# Shaping a minibinder against YqaF

Our target is the HTH-type transcriptional regulator YqaF.

Target sequence: MREWLKEIRISKNKTQAEVAESAGISANYYCYIETGARGKPLRQPTAKKIANVLGFDWTQFYKDDEPQKAR

Starting binder sequence: PSEEAMAVVRFFLENNPDVKEEAKKFSPGEMRSFQTLIGFYGMMAHETGDESLLSDEQLKKIFSAFVEQLKAAQ

Predicted complex (target, then binder):
């Protein structure tokens, strides 16, 4: 589950269907992406579409389990 | 079935009440088989970038074919 992505979407008061429509992708595919594991590959054009709709850095999709801080 | 597959099937059925009613007839094993099949299409969409592999149209097509296969087994 990409909980960070879900949190951003909810903070913008958007449904999964609304984000998908704005990004130009199917709602089922967006659901698959939001539910998917953080490290799972995602094609960059799709990542950029979603990030643009929700206003975050698309590279967030490609940060592995960030060791920034094993704490 | 993967967590992604289960979530997509739930989302699809919630947005398609007529299909949801038909899916209520599935045994638990049949539901797991359908979820696994949808998970395969999700992996393909992810790898190829073909978003239409998980469109409502595509999932309805997959659902109908799955039901026909179940009928043929009777």
């Amino acid at each position: 589950m990409r909980e960070w992505l879900k949190e951003i979407r909810i903070s913008k008061n958007k449904t999964q269907a609304e984000v998908a429509e704005s990004a130009g992708i199917s709602a089922n595919y967006y659901c698959y992406i939001e539910t998917g594991a953080r490290g799972k590959p995602l094609r960059q054009p799709t990542a950029k579409k979603i990030a643009n709709v929700l206003g975050f850095d698309w590279t967030q999709f490609y940060k592995d389990d960030e060791p920034q801080k094993a704490r | 079935p993967s967590e992604e597959a289960m979530a997509v099937v739930r989302f699809f059925l919630e947005n398609n009440p007529d299909v949801k009613e038909e899916a209520k007839k599935f045994s638990p094993g049949e539901m797991r088989s359908f979820q696994t099949l949808i998970g395969f299409y999700g992996m393909m969409a992810h790898e190829t970038g073909d978003e239409s592999l998980l469109s409502d149209e595509q999932l309805k097509k997959i659902f109908s074919a799955f039901v026909e296969q179940l009928k043929a087994a009777q």

Every structure and outcome here is computed rather than measured, with each mutation's effect inferred from how a prediction model rates the interface.

## 1. E47->Y

We begin in the binder's third helix with E47->Y, which ranks about the same as the starting design. Glutamate and tyrosine both hydrogen-bond through their backbone to the target's R43. A backbone bond needs no particular side chain, which probably explains the tie. We stay with the starting design.

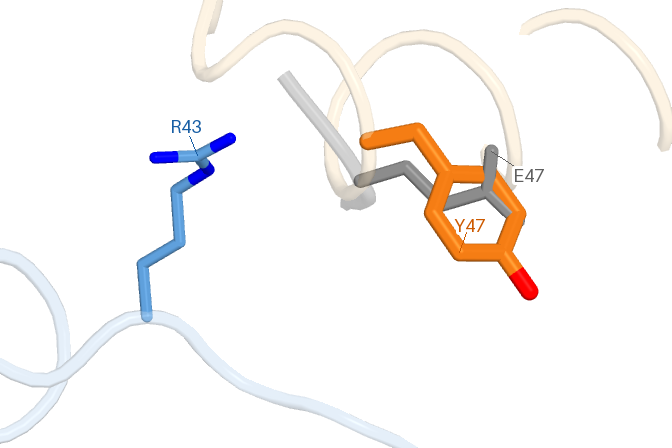
Binder mutation E47->Y beside target R43, with the old side chain in gray, the new one in orange and the target's residues in blue. Each close-up shows one of several predicted models, with close polar atoms joined by dashes; only those that persist from model to model count as bonds in the text.

## 2. A45->D

In the same helix we try A45->D, and by the model this variant is far less likely to bind. The alanine rests against the target's Y29; with aspartate, the model cannot place the binder reliably. A plausible reason is that a charged group pressed against an aromatic ring gives up water and gets little in return.

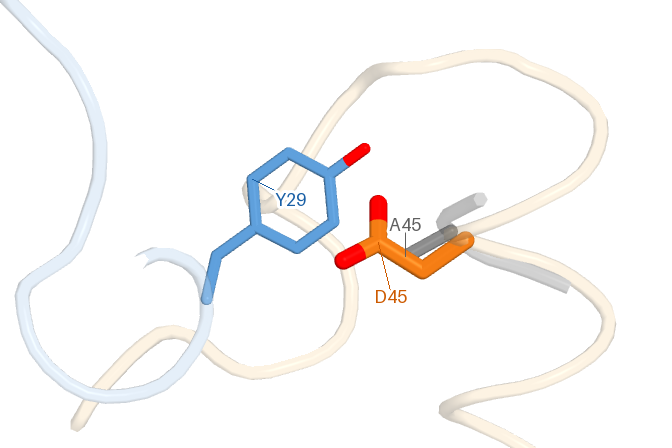
Binder mutation A45->D near target Y29, with the variant laid onto the earlier design's pose.

## 3. G42->M

Next is G42->M, also in helix 3, and it ranks lower. Glycine only grazes the target's Y32, while methionine lies against it. But look at the neighbors: binder H46 loses its hydrogen bond to target P41 and its contact with target L42, and binder L54 stops packing against target N28. The added bulk seems to cost more than it contributes.

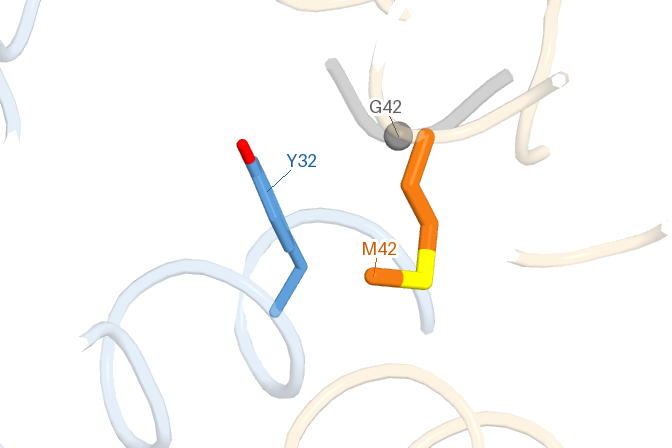
Binder mutation G42->M next to target Y32.

## 4. D56->L and L59->K

Now we take two mutations together in helix 4, D56->L and L59->K. Predicted affinity falls sharply. Both original residues meet the target's N28, aspartate with a hydrogen bond and leucine by packing, and the variant has no dependable pose. Leucine at 56 cannot make that side-chain bond, and lysine at 59 brings charge to a packing site. Either could be responsible.

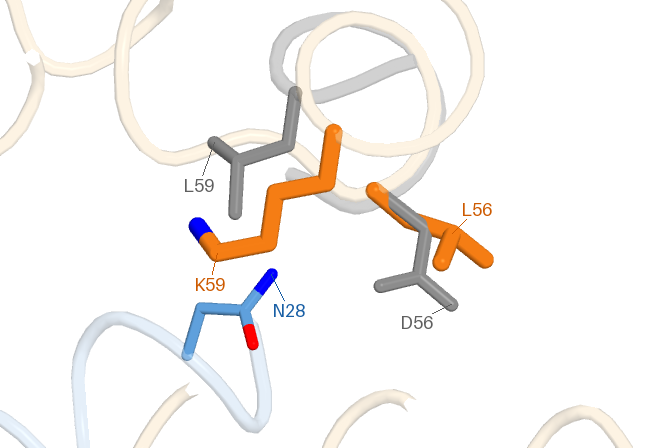
Binder mutations D56->L and L59->K around target N28.

## 5. F11->H

Over in helix 1, F11->H underperforms in silico. Phenylalanine spreads across the target's Q16, A27, N28 and C31. Histidine keeps A27 and hydrogen-bonds to N28, which binder V8 now touches too, but it lets go of Q16 and C31. The smaller, more polar ring apparently covers too little of this patch for a hydrogen bond to compensate.

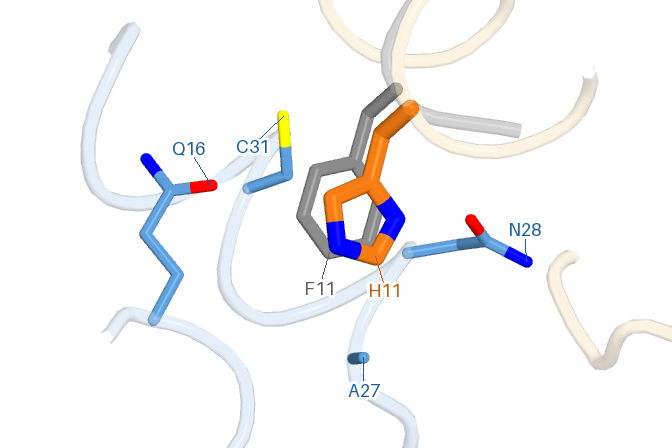
Binder mutation F11->H among target Q16, A27, N28 and C31.

## 6. F11->D

At the same position, F11->D ranks far lower than the starting design. Where phenylalanine covers the patch around the target's A27 and C31, we now have no trustworthy arrangement to inspect. Aspartate is short and negatively charged, so it probably sacrifices the ring's packing while also resisting burial.

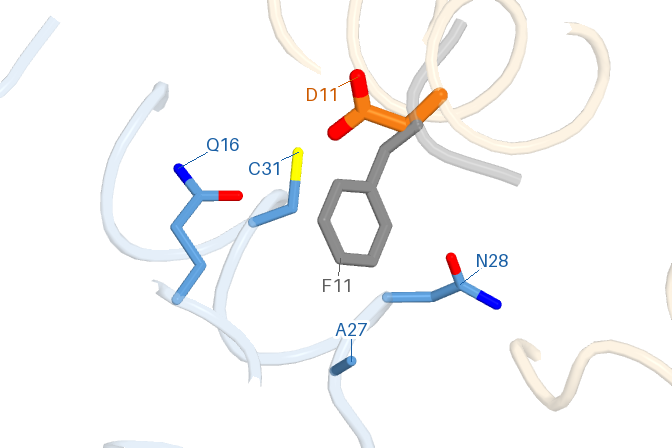
Binder mutation F11->D with target Q16, A27, N28 and C31.

## 7. F12->L and L59->K

This variant pairs F12->L in helix 1 with L59->K in helix 4, and the model finds it much less likely to bind. Originally, binder F12 just brushes the target's N28 and binder L59 packs against it; afterward, the binder's placement is uncertain. Both variants containing L59->K have fallen steeply, which makes the lysine a suspect, although neither tests it alone.

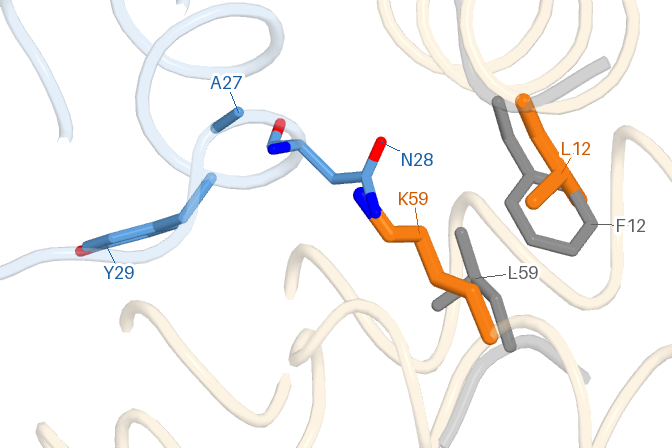
Binder mutations F12->L and L59->K, laid onto the earlier design's pose, near target A27, N28 and Y29.

## 8. A7->V and G49->N

Here we combine A7->V in helix 1 with G49->N in the loop after helix 3. Predicted affinity is lower. Valine sits against the target's T35 as alanine does, and asparagine turns glycine's faint contact with target R43 into a fuller one. These contacts do not explain the decline, and we cannot separate the two mutations.

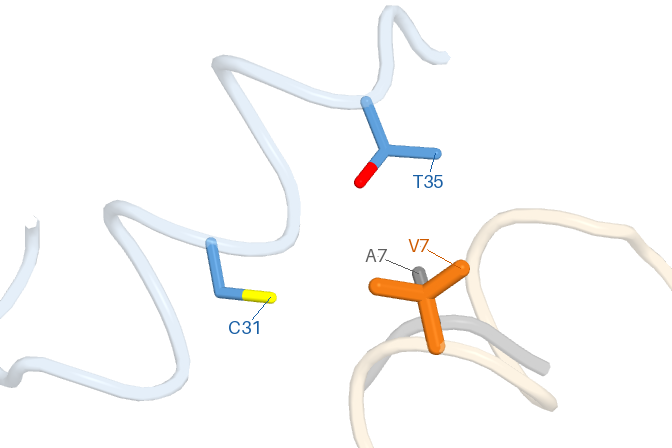
Binder mutation A7->V beside target C31 and T35.

## 9. H46->N

Back in helix 3, H46->N outperforms the starting design in silico. Histidine lies against the target's Y32, P41 and L42 and hydrogen-bonds to the backbone of P41. Asparagine gives up that packing, preserves the bond and adds another to target Y29. This suggests that a compact amide with two polar partners suits the site better than a ring. We carry H46->N forward in the best design so far.

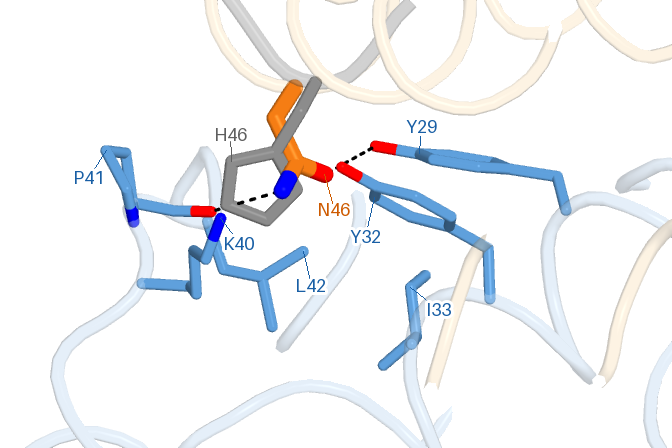
Binder mutation H46->N among target residues including Y29, Y32, P41 and L42.

## 10. E4->L

On that background we make E4->L in helix 1, and the variant ranks far lower. Leucine keeps glutamate's packing against the target's Y32, T35 and G36, but cannot form its salt bridge with target K40. Binder V8 also loses touch with target C31. Since the packing at position 4 survives, the missing charge pair is the likeliest cause.

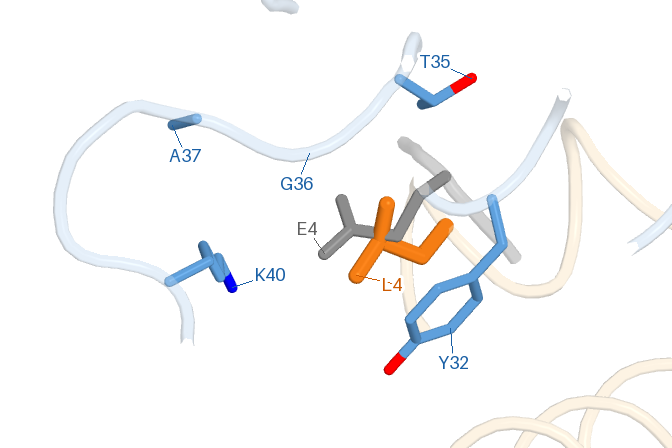
Binder mutation E4->L with target Y32, T35, G36 and K40.

## 11. E47->N

With E47->N in helix 3, predicted affinity is essentially unchanged. The backbone hydrogen bond to the target's R43 persists, just as it does with tyrosine. Three quite different side chains now behave alike, supporting the idea that the main chain does the work here. We keep the glutamate.

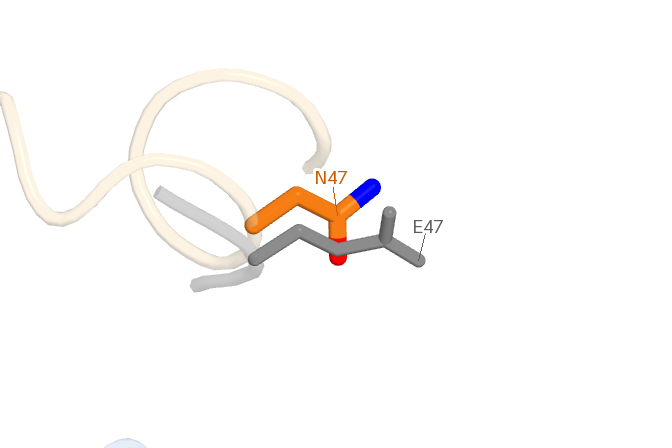
Binder mutation E47->N, with no target residue close enough to be drawn.

## 12. F11->R

We return to helix 1 for F11->R, which comes out roughly level with the best design so far. In that design, phenylalanine covers the target's A27, N28 and C31. Arginine covers them too and hydrogen-bonds to target Q16, while target N28 trades a contact with binder L59 for one with binder V8. Arginine's long chain and flat tip can apparently stand in for an aromatic ring. With no clear gain, phenylalanine stays.

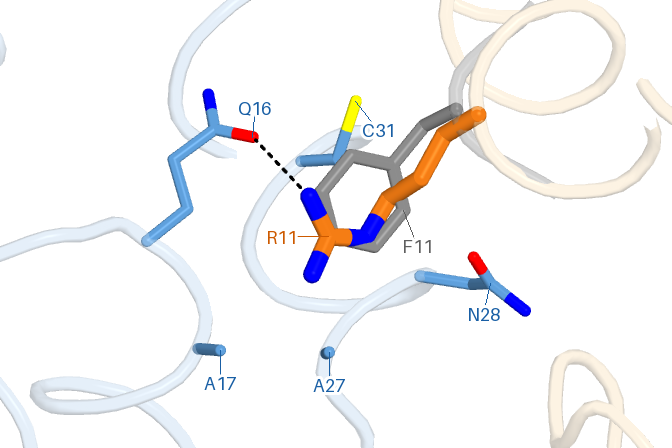
Binder mutation F11->R facing target Q16, A27, N28 and C31.

## 13. E21->A and D56->N

Take E21->A in helix 2 together with D56->N in helix 4. By the model, binding becomes far less likely, and no convincing pose emerges. Binder E21 has no consistent contact with the target, whereas binder D56 hydrogen-bonds to target N28. Suspicion therefore falls on position 56, where a neutral amide may be a poorer acceptor than a carboxylate, although an indirect effect of E21->A remains possible.

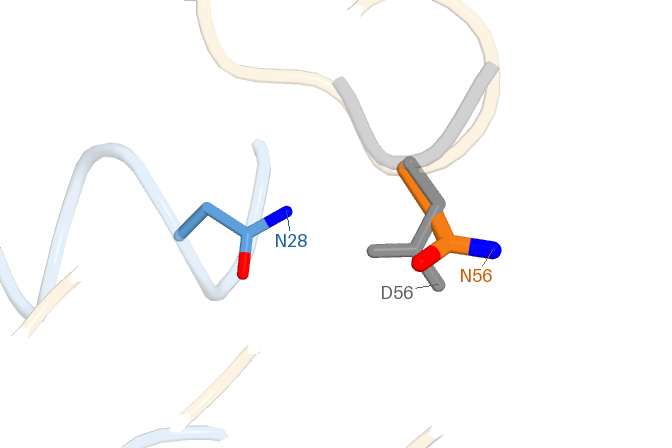
Binder mutation D56->N near target N28, with the variant laid onto the earlier design's pose.

## 14. E51->S and L54->M

In the loop between helices 3 and 4, we make E51->S and L54->M, and the variant ranks higher. Serine loses glutamate's salt bridge to the target's K49, but stays against I25 and Y29 and gains hydrogen bonds with target S26, involving the backbone on each side. Methionine retains leucine's backbone bond to target N28 and its packing against N28, Y29 and Y32, and adds a backbone bond to S26. Binder A45 also gains a backbone bond to target Y29.

The loop appears to fit more closely, though we cannot divide the credit. Both mutations join H46->N in the best design so far.

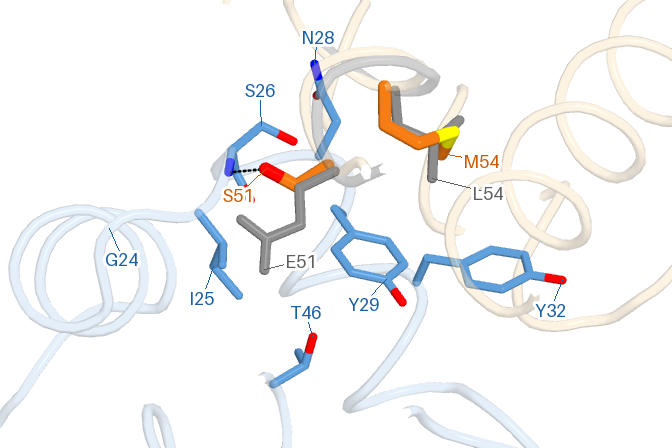
Binder mutations E51->S and L54->M alongside target I25, S26, N28, Y29 and Y32.

## 15. V8->L

Next comes V8->L in helix 1, and predicted affinity drops steeply. Valine nestles against the target's C31 and Y32. Leucine keeps Y32 but touches target N28 in place of C31, and binder F11 picks up target Q16. Both side chains are hydrophobic, so shape is the probable issue, with the shorter, beta-branched valine fitting this spot better.

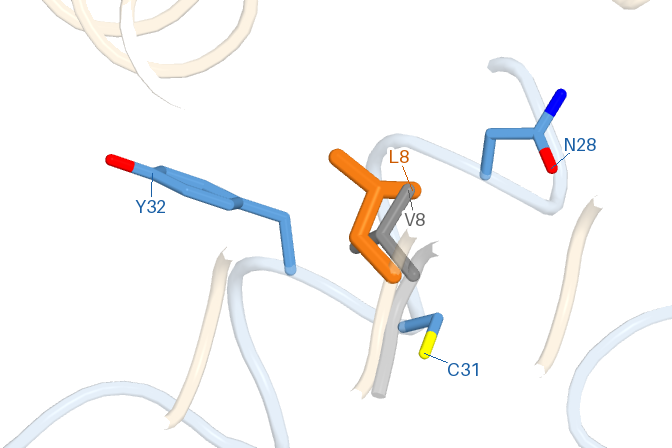
Binder mutation V8->L near target N28, C31 and Y32.

## 16. E4->R

One turn earlier in that helix, E4->R underperforms badly in silico. Arginine still lies along the target's Y32, T35 and G36, and even hydrogen-bonds to the backbone of Y32. But the salt bridge is gone, and a positive charge now sits against target K40 and near target R2. Binder A45 also loses its bond to target Y29. Taken with the leucine result, this points to a need for negative charge at position 4.

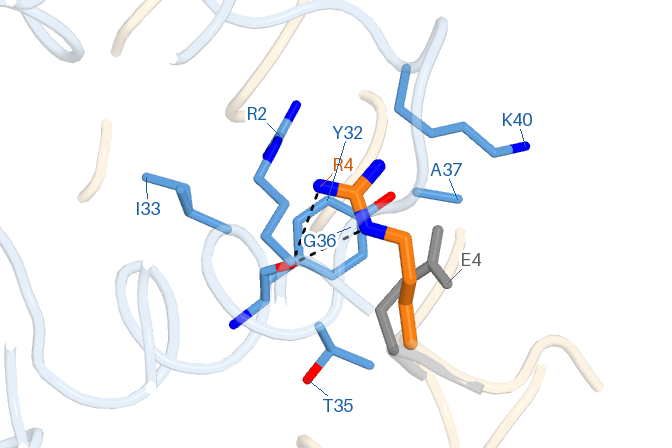
Binder mutation E4->R among target residues including R2, Y32, T35, G36 and K40.

## 17. S51->M

In the loop again, S51->M ranks far below the best design so far. Methionine preserves the packing against the target's I25 and Y29, but serine's hydrogen bonds with target S26 disappear, as does the bond from binder A45 to target Y29. A small hydroxyl side chain seems to support this network. Methionine offers neither those bonds nor the salt bridge of the original glutamate.

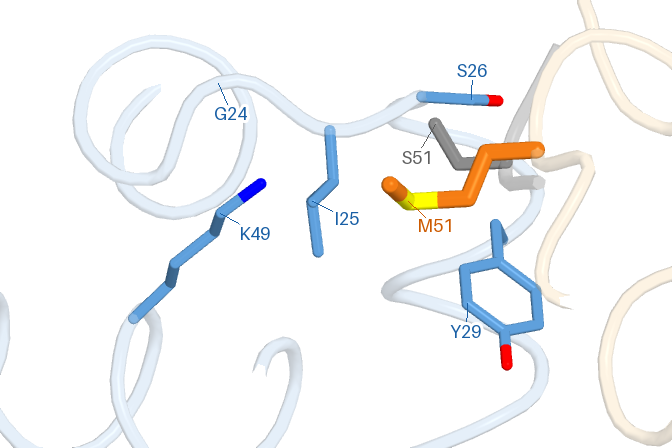
Binder mutation S51->M beside target I25, S26, Y29 and K49.

## 18. F11->E and L59->V

Now consider F11->E in helix 1 with L59->V in helix 4. The model judges this variant much less likely to bind. Phenylalanine's packing against the target's A27, N28 and C31 gives way to glancing contacts with Q16 and C31, and valine hardly reaches target N28, where leucine rests. Both sites lose packing, so both may contribute, and the glutamate echoes what we saw with aspartate at position 11.

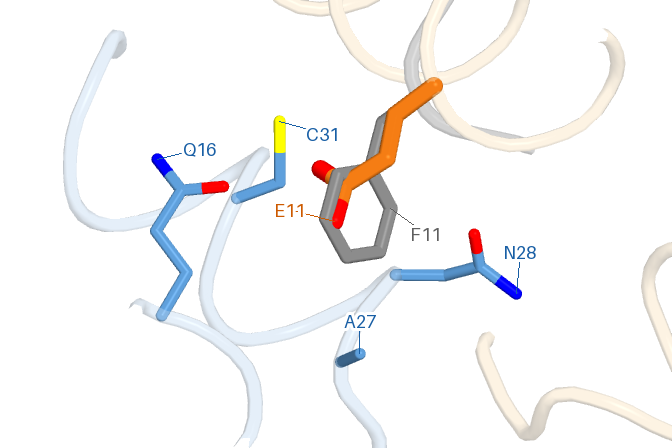
Binder mutation F11->E with target Q16, A27, N28 and C31.

## The best design and what YqaF wants

The best design overall is variant 14, carrying H46->N, E51->S and L54->M. It ranks far higher than the starting design, and the model is confident in its interface.

Final binder sequence: PSEEAMAVVRFFLENNPDVKEEAKKFSPGEMRSFQTLIGFYGMMANETGDSSLMSDEQLKKIFSAFVEQLKAAQ

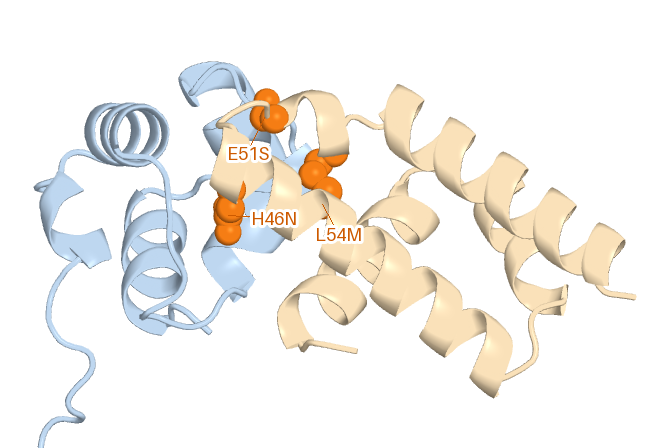
The whole final complex, with the target in pale blue, the binder in pale orange and the side chains that differ from the start as orange spheres.

So what do the predictions favor? In the binder's first helix, they favor glutamate at position 4, paired with target K40, and a compact valine at 8 against target C31 and Y32. Position 11 suits a side chain large enough to cover target A27, N28 and C31, with phenylalanine and arginine doing about equally well.

In helix 3, they favor glycine at 42, alanine at 45 against target Y29, and asparagine at 46 linking target Y29 to the backbone of P41. Binder position 47 bonds through its own backbone and accepts both replacements tried.

In the loop, the preferred combination is serine at 51 and methionine at 54, both hydrogen-bonded to target S26. Aspartate at 56 and leucine at 59 hold target N28 and look worth keeping, although that evidence comes only from paired mutations.

The predictions argue against removing or reversing the binder's charge at 4, placing an acid at 11 or 45, shrinking the ring at 11, and adding bulk at 8, 42 or 51. In the model, this target rewards matched charges, well-placed hydrogen bonds and side chains sized to their sites.